Nanobody design against a globin family profile domain-containing protein from a viral metagenome

Target sequence (possibly one domain of the protein): MSETDILIEFKTSLINFFDELIDQFPNEGDLIVIRIFLKDQIPIKDIMDIFLLKINKDDQHLKKMVKERNESFFLDHNIFDSLGRDRINHFKKIWRSGNLDQEDKLVIWKWVDLFIHISDKYVKAKNP

Starting nanobody sequence: EVQLVESGGGLVQAGGSLRLSCVASGITFRFSEMAWYRQPPGNERDWVATIGSFYYYYADSVKGRFTVSRDNAKNTLYLQMNSLEPEDTATYYCWDGMDLIWGQGTLVTVSS

Predicted starting complex, target first:
Amino acid sequence: MSETDILIEFKTSLINFFDELIDQFPNEGDLIVIRIFLKDQIPIKDIMDIFLLKINKDDQHLKKMVKERNESFFLDHNIFDSLGRDRINHFKKIWRSGNLDQEDKLVIWKWVDLFIHISDKYVKAKNP
Amino acid sequence: EVQLVESGGGLVQAGGSLRLSCVASGITFRFSEMAWYRQPPGNERDWVATIGSFYYYYADSVKGRFTVSRDNAKNTLYLQMNSLEPEDTATYYCWDGMDLIWGQGTLVTVSS
Repeated sequence: MSETDILIEFKTSLINFFDELIDQFPNEGDLIVIRIFLKDQIPIKDIMDIFLLKINKDDQHLKKMVKERNESFFLDHNIFDSLGRDRINHFKKIWRSGNLDQEDKLVIWKWVDLFIHISDKYVKAKNP
Repeated sequence: EVQLVESGGGLVQAGGSLRLSCVASGITFRFSEMAWYRQPPGNERDWVATIGSFYYYYADSVKGRFTVSRDNAKNTLYLQMNSLEPEDTATYYCWDGMDLIWGQGTLVTVSS
């Protein structure tokens, strides 16, 4: 699987995640803006580079907190803060809204696991 | 514990049809994403199709011939394969993107 194929997989997975959120929260216009931004406004490699920068920061501290399902840390330092450029706290608002149950939150954590998994494939493909 | 069990593979003549099933246990299909991959003999595993709650995508090589679907009541993922060609010969794997697990695979052989 080529580096380009993995980048396409990563971008597609992010868009699919936001599409799932939009389906569940159709009145959250900020989600739609983020989805359009990811699809049309950011080069595919930059999406991955920004994600890797965040997940590897501070000796992979964010990655460790995701593994632990540390909700408090995630809401203050999550990997999605820069995806919408000026859309700080969008996930924080949804997460705290009371419209997500614990099963929903677990599925969101599993989506983050998937994004990390794909990013690990990308790093391995660059450094065989 | 999450488990994926594929079935429905076998020998089929070119131009024929086959339906693969993947029964998932321990999965909630709400908000989830699953996929089919295939591994031709002596080759790497290739993506075939992806399905979420309301979206689906196909590799160009199977568009118009394959249809992915899901039955949430049965926790079952399907791949309907029509107009099969010898190049479709592979072991077909179910992939759960939420739990990062593979099924054991089911062999499809398409004879000329």

Residues are numbered sequentially along each chain, not by an antibody scheme. In the starting model, binder CDR2 lay against target N16, D19, E20 and D23. CDR1 reached target N16, E20, L21, D104, V107, I108 and W111, while CDR3 met target K110, W111, D113, L114 and H117.

All structures and binding effects described here were computed, not measured. Each trial was compared with the parent sequence, the best design up to that point, and changes were carried forward only if the variant ranked better.

Trial 1. Changing R to N at position 30 and M to D at position 98 made predicted binding much weaker. Binder R30 in CDR1 had formed a salt bridge with target D104, and M98 in CDR3 had rested against target K110 and W111. The variant could not be placed reliably. Losing the charge pair or putting a carboxylate beside tryptophan could each have been costly.

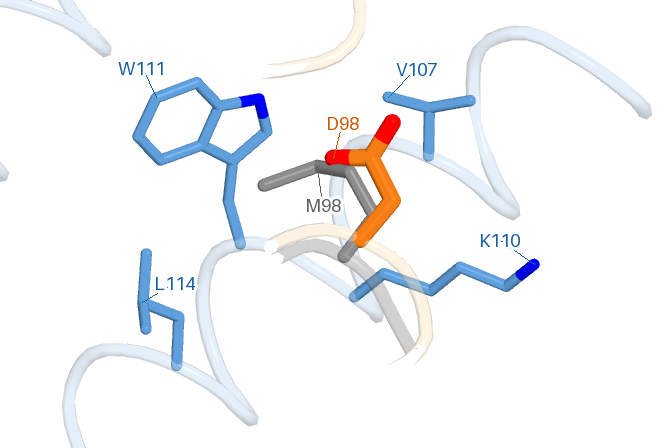
M to D at position 98, overlaid on the parent pose near target K110 and W111, with the old side chain gray, the new one orange and target residues blue. Only one of the repeated predictions is pictured each time, with dashes for its possible hydrogen bonds; some don't hold up in repeat predictions, and the text doesn't count them.

Trial 2. With L to V at position 100, computed binding went down sharply. The CDR3 leucine had lain against target D113, L114 and H117, whereas the variant had no dependable binding mode. Valine is also hydrophobic, but is shorter and branches nearer the backbone, so it may have failed to reach this surface.

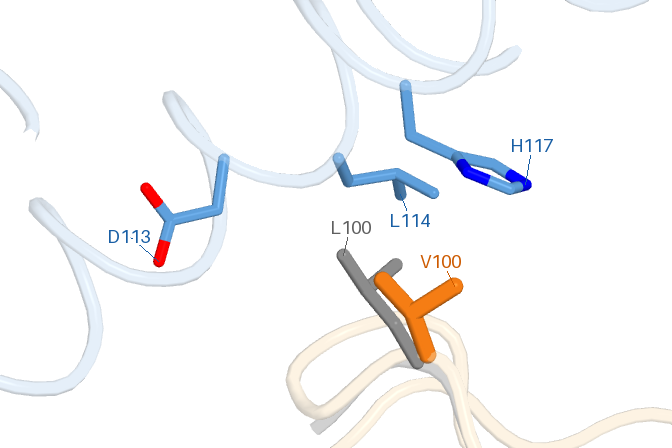
L to V at position 100, overlaid on the parent pose beside target D113, L114 and H117.

Trial 3. The combination of S to F at position 53 and F to V at position 54 ranked far worse. In CDR2, S53 had hydrogen-bonded to target E20 through both side chain and backbone, and F54 had covered target D19, E20 and D23. The new arrangement was uncertain. Removal of the hydroxyl and loss of the broad ring at 54 were both plausible causes.

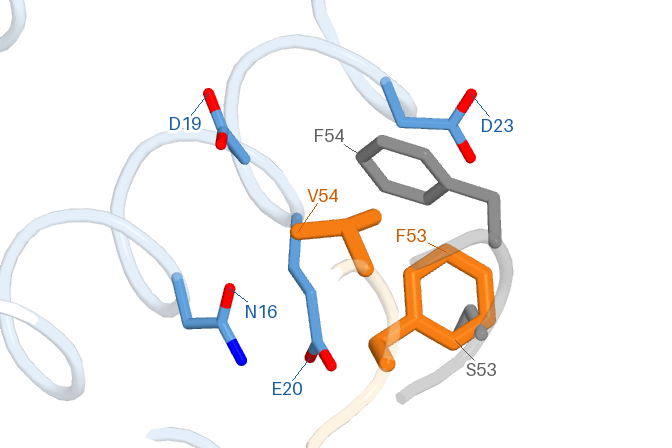
S to F at position 53 and F to V at position 54, with target N16, D19, E20 and D23.

Trial 4. The predicted effect of F to L at position 31 was negative. Binder F31 in CDR1 had nestled among target E20, L21, V107 and I108, with a backbone hydrogen bond to W111. No trustworthy placement emerged for the variant. Leucine may have filled this largely hydrophobic patch less completely than the ring.

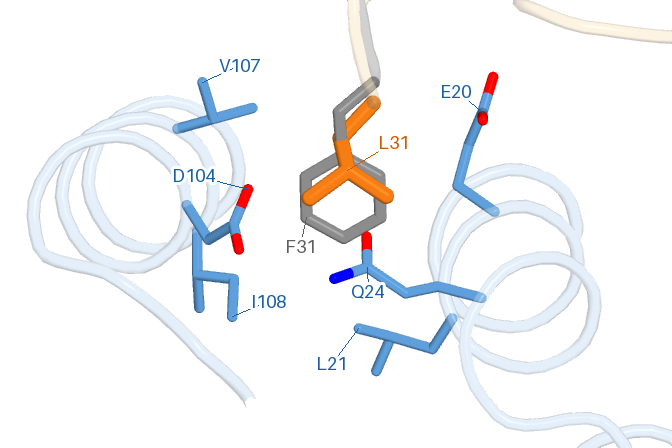
F to L at position 31, with target E20, L21, V107 and I108.

Trial 5. Changing M to L at position 98 and L to K at position 100 was expected to reduce affinity greatly. The original residues had together covered the target from K110 and W111 to L114 and H117, and the variant's contacts could not be established. Lysine introduced a charge near target L114, a possible penalty, but this trial did not separate the changes.

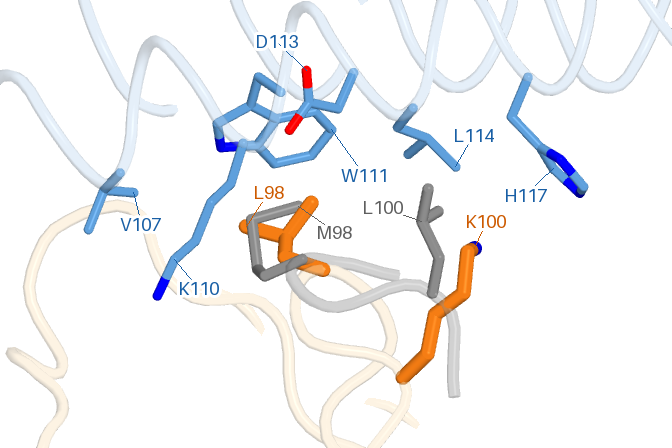
M to L at position 98 and L to K at position 100, with target K110, W111, L114 and H117.

Trial 6. For E to D at position 33, predicted binding was far weaker. Binder E33 in CDR1 had hydrogen-bonded to target N16 while lying against W111. The variant did not settle into a credible complex. Aspartate keeps the charge but is one methylene shorter, which suggested that reach mattered here.

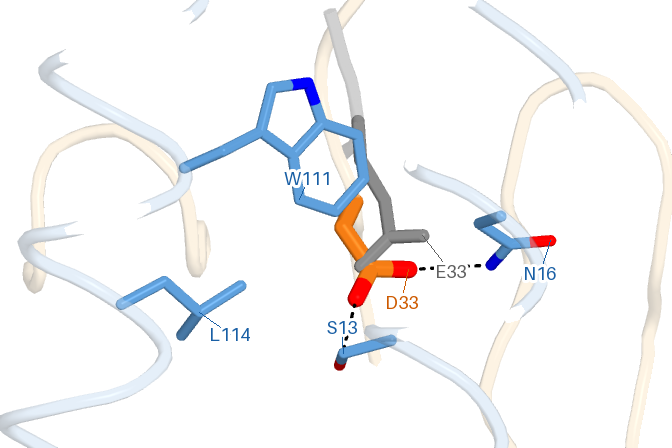
E to D at position 33, with target S13, N16, W111 and L114.

Trial 7. A change of G to R at position 52 ranked much worse. This CDR2 glycine had only grazed target E20, and the variant's orientation was unresolved. Although arginine could in principle pair with E20, there may have been no room for it, or the loop may have needed glycine's backbone freedom.

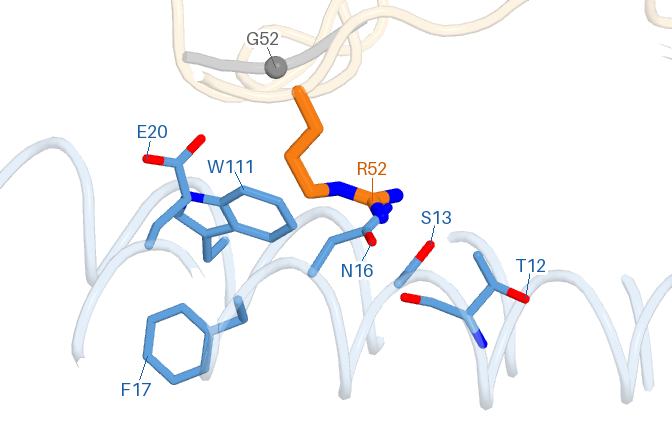
G to R at position 52, overlaid on the parent pose near target N16, F17, E20 and W111.

Trial 8. Computed binding went down steeply with S to V at position 53. The hydrogen bonds from binder S53 to target E20 gave way to a model too uncertain to interpret. Valine adds bulk and cannot donate a side-chain hydrogen bond, probably a poor match for the neighboring carboxylate.

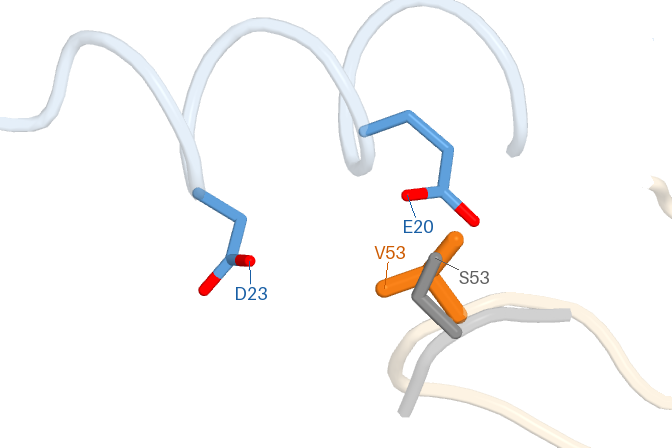
S to V at position 53, overlaid on the parent pose beside target E20 and D23.

Trial 9. Together, S to Y at position 53 and Y to K at position 57 had a strongly negative predicted effect. These CDR2 residues had hydrogen-bonded to target E20 and N16, respectively, and no reliable complex was obtained after the changes. Tyrosine carries its hydroxyl much farther out than serine and may have overshot E20, although the lysine could also have been responsible.

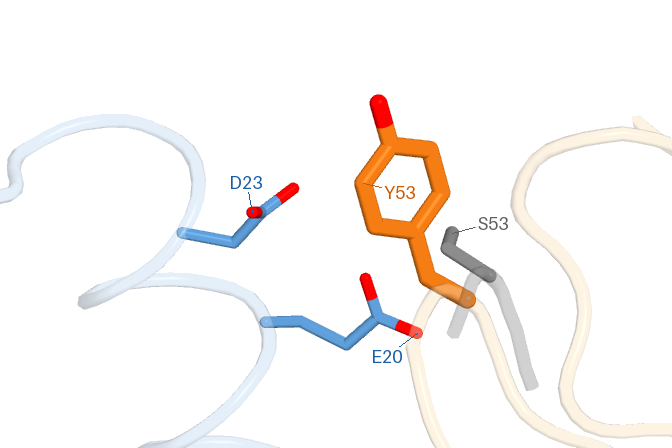
S to Y at position 53, overlaid on the parent pose with target E20 and D23.

Trial 10. The variant with E to L at position 33 and D to W at position 99 ranked far below the parent sequence. Binder E33 had hydrogen-bonded to target N16, and D99 in CDR3 had formed a salt bridge with target K110. Its placement was doubtful, and neither hydrophobic replacement could have reproduced the original polar interaction.

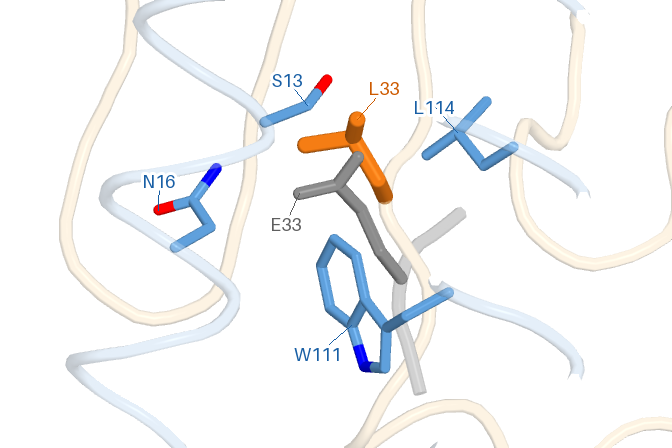
E to L at position 33, with target S13, N16, W111 and L114.

Trial 11. On its own, D to Y at position 99 was expected to reduce affinity substantially. The variant lacked the carboxylate that had paired with target K110 and could not be positioned with confidence. As with tryptophan, an aromatic ring appeared to be a poor substitute for the salt bridge.

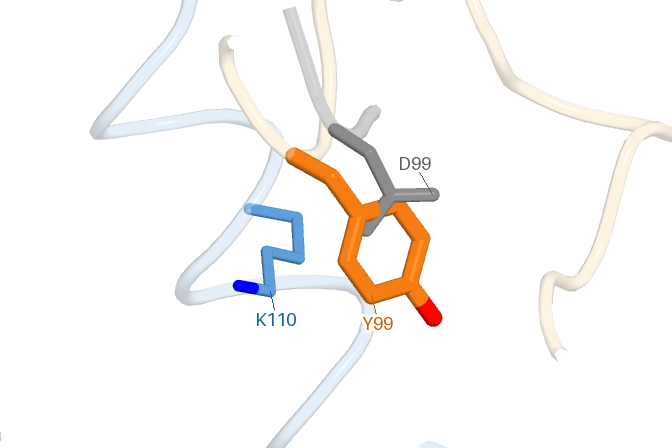
D to Y at position 99, with target K110.

Trial 12. Predicted binding was much weaker after E to K at position 33 and M to W at position 98. Both original residues had touched target W111, and E33 had also bonded to N16. The new contacts were indeterminate. Charge reversal at 33 or crowding at 98 might have disrupted this shared region.

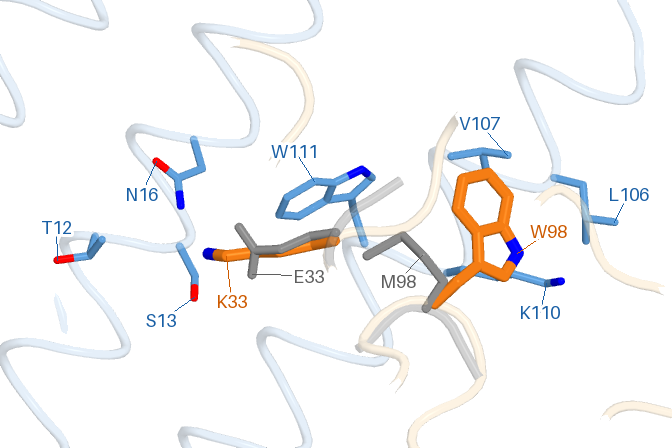
E to K at position 33 and M to W at position 98, overlaid on the parent pose near target N16, K110 and W111.

Trial 13. With Y to N at position 55, computed binding went up sharply. The CDR2 tyrosine had leaned on target N16 and E20, whereas asparagine hydrogen-bonded to N16 and D19. Binder E33 gained close contact and a hydrogen bond with target S13, and framework Y37 gained a bond to target E9. The backbone bonds from binder F31 to target W111 and from binder S53 to target E20 were lost. A compact amide, able to donate and accept hydrogen bonds, apparently suited this polar helix face and let the nanobody settle differently. The variant became the parent sequence.

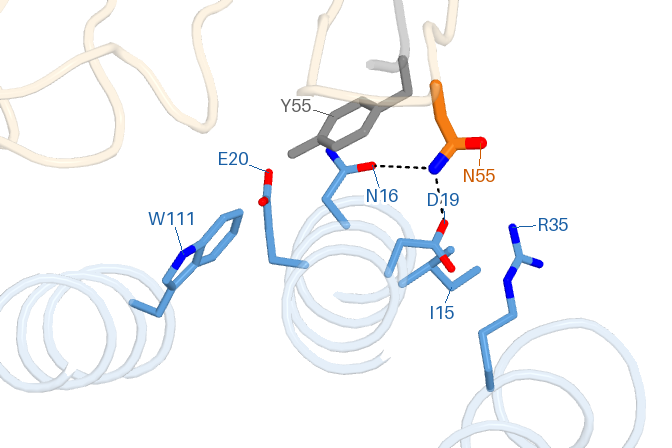
Y to N at position 55, with target I15, N16, D19 and E20.

Trial 14. Changing Y to T at position 56 and M to L at position 98 left predicted binding about the same. Neither residue at CDR2 position 56 made lasting contact with the target. Binder M98 had touched only target W111 in the new parent sequence, and leucine reached K110 as well, but binder N55 lost its hydrogen bond to target N16. These effects may have offset each other. Neither change was retained.

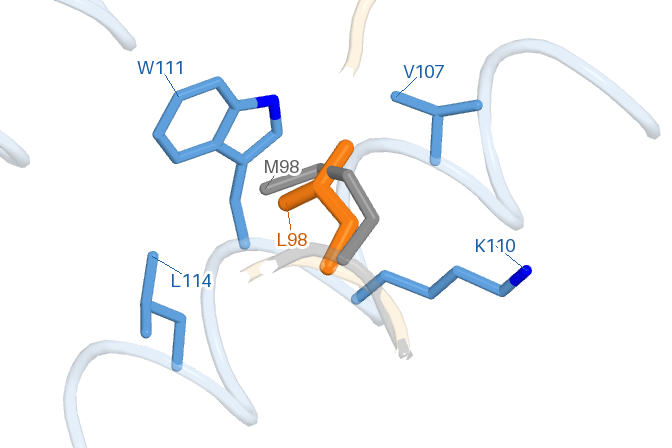
M to L at position 98, with target V107, K110, W111 and L114.

Trial 15. The pair S to N at position 53 and L to R at position 100 ranked worse. Binder N53 preserved the hydrogen bond to target E20, while R100 still touched target D113 and H117 but no longer L114. Elsewhere, binder W47 met target D5, T50 met target T12, and N55 gained a backbone bond to target N16. Hydrogen bonds from binder E44 to the target M1 backbone and from binder Y57 to target N16 disappeared. Lost hydrophobic contact with L114 may have contributed, but neither change was isolated.

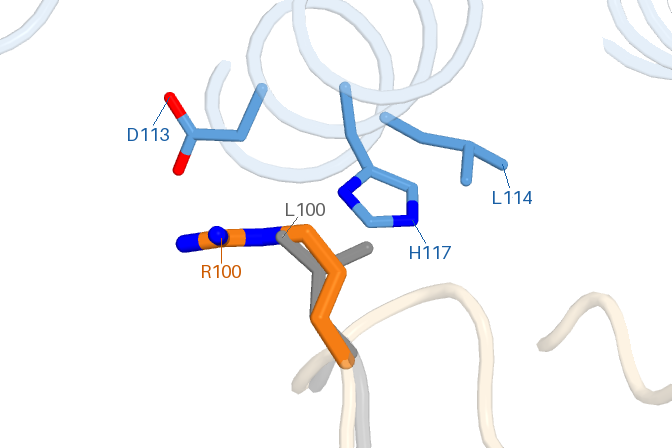
L to R at position 100, with target D113, L114 and H117.

Trial 16. The predicted effect of L to H at position 100 was strongly negative. Leucine had fitted against target D113, L114 and H117, but the histidine variant gave no convincing arrangement. Considered with valine, lysine and arginine, this suggested that both the shape and the nonpolar character of leucine mattered.

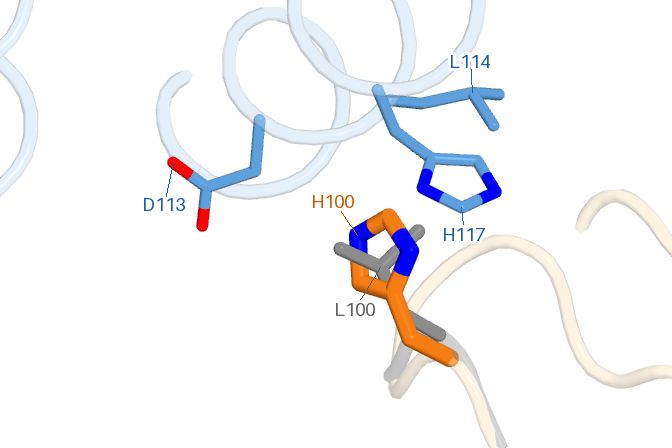
L to H at position 100, with target D113, L114 and H117.

Trial 17. Changing Y to G at position 57 and M to L at position 98 made predicted binding stronger. Binder Y57 had rested on target T12 and hydrogen-bonded to N16, whereas glycine merely brushed T12. L98 again added target K110 to the W111 contact. Binder W47 came against target D5 and E9, and T50 against target T12. Contact between binder F54 and target E20 was lost, as were the hydrogen bonds from binder E44 to the target M1 backbone and from binder N55 to target D19. Removing the ring may have let the framework approach more closely. Leucine at 98 had brought no net gain in trial 14, but glycine was never tested alone, so the credit stayed with the pair. Both changes were kept.

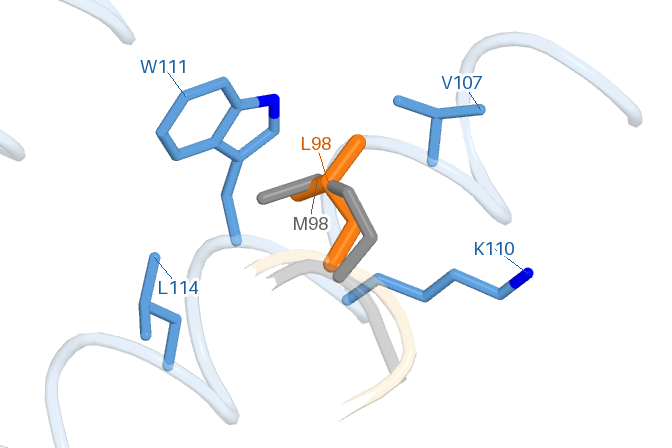
M to L at position 98, with target V107, K110, W111 and L114.

The best design combined Y to N at position 55, Y to G at position 57 and M to L at position 98. It ranked far better than the start, and its interface was modelled with confidence.

Final nanobody sequence: EVQLVESGGGLVQAGGSLRLSCVASGITFRFSEMAWYRQPPGNERDWVATIGSFNYGYADSVKGRFTVSRDNAKNTLYLQMNSLEPEDTATYYCWDGLDLIWGQGTLVTVSS

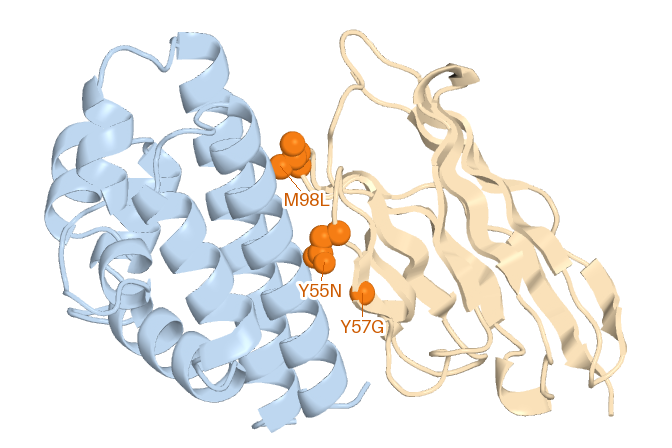
The whole final complex, with the target pale blue, the binder pale orange and side chains that differ from the start as orange spheres.

The predictions favored polar side chains of the right length along the target helix spanning D5 to D23. Binder E33 bonded to target S13 and N16 and lay against W111, N55 bonded to target N16 and the T12 backbone while touching I15, and S53 bonded to target E20. Binder F54 covered target D19 and D23, and glycine at 57 accompanied new contacts from binder W47 and T50. In the framework, W47 rested on target D5, I8 and E9, and Y37 bonded to target E9 and K121. In CDR3, the preferred residues were a medium-sized hydrophobic side chain at 98, against target K110 and W111, and aspartate at 99, paired with K110.

The predictions also favored retaining binder F31 and L100, although neither was among the final model's main contacts. They argued against shortening E33, placing arginine at 52, putting hydrophobic bulk at 53, keeping tyrosine at 55, or exchanging the charge at 99 for an aromatic ring.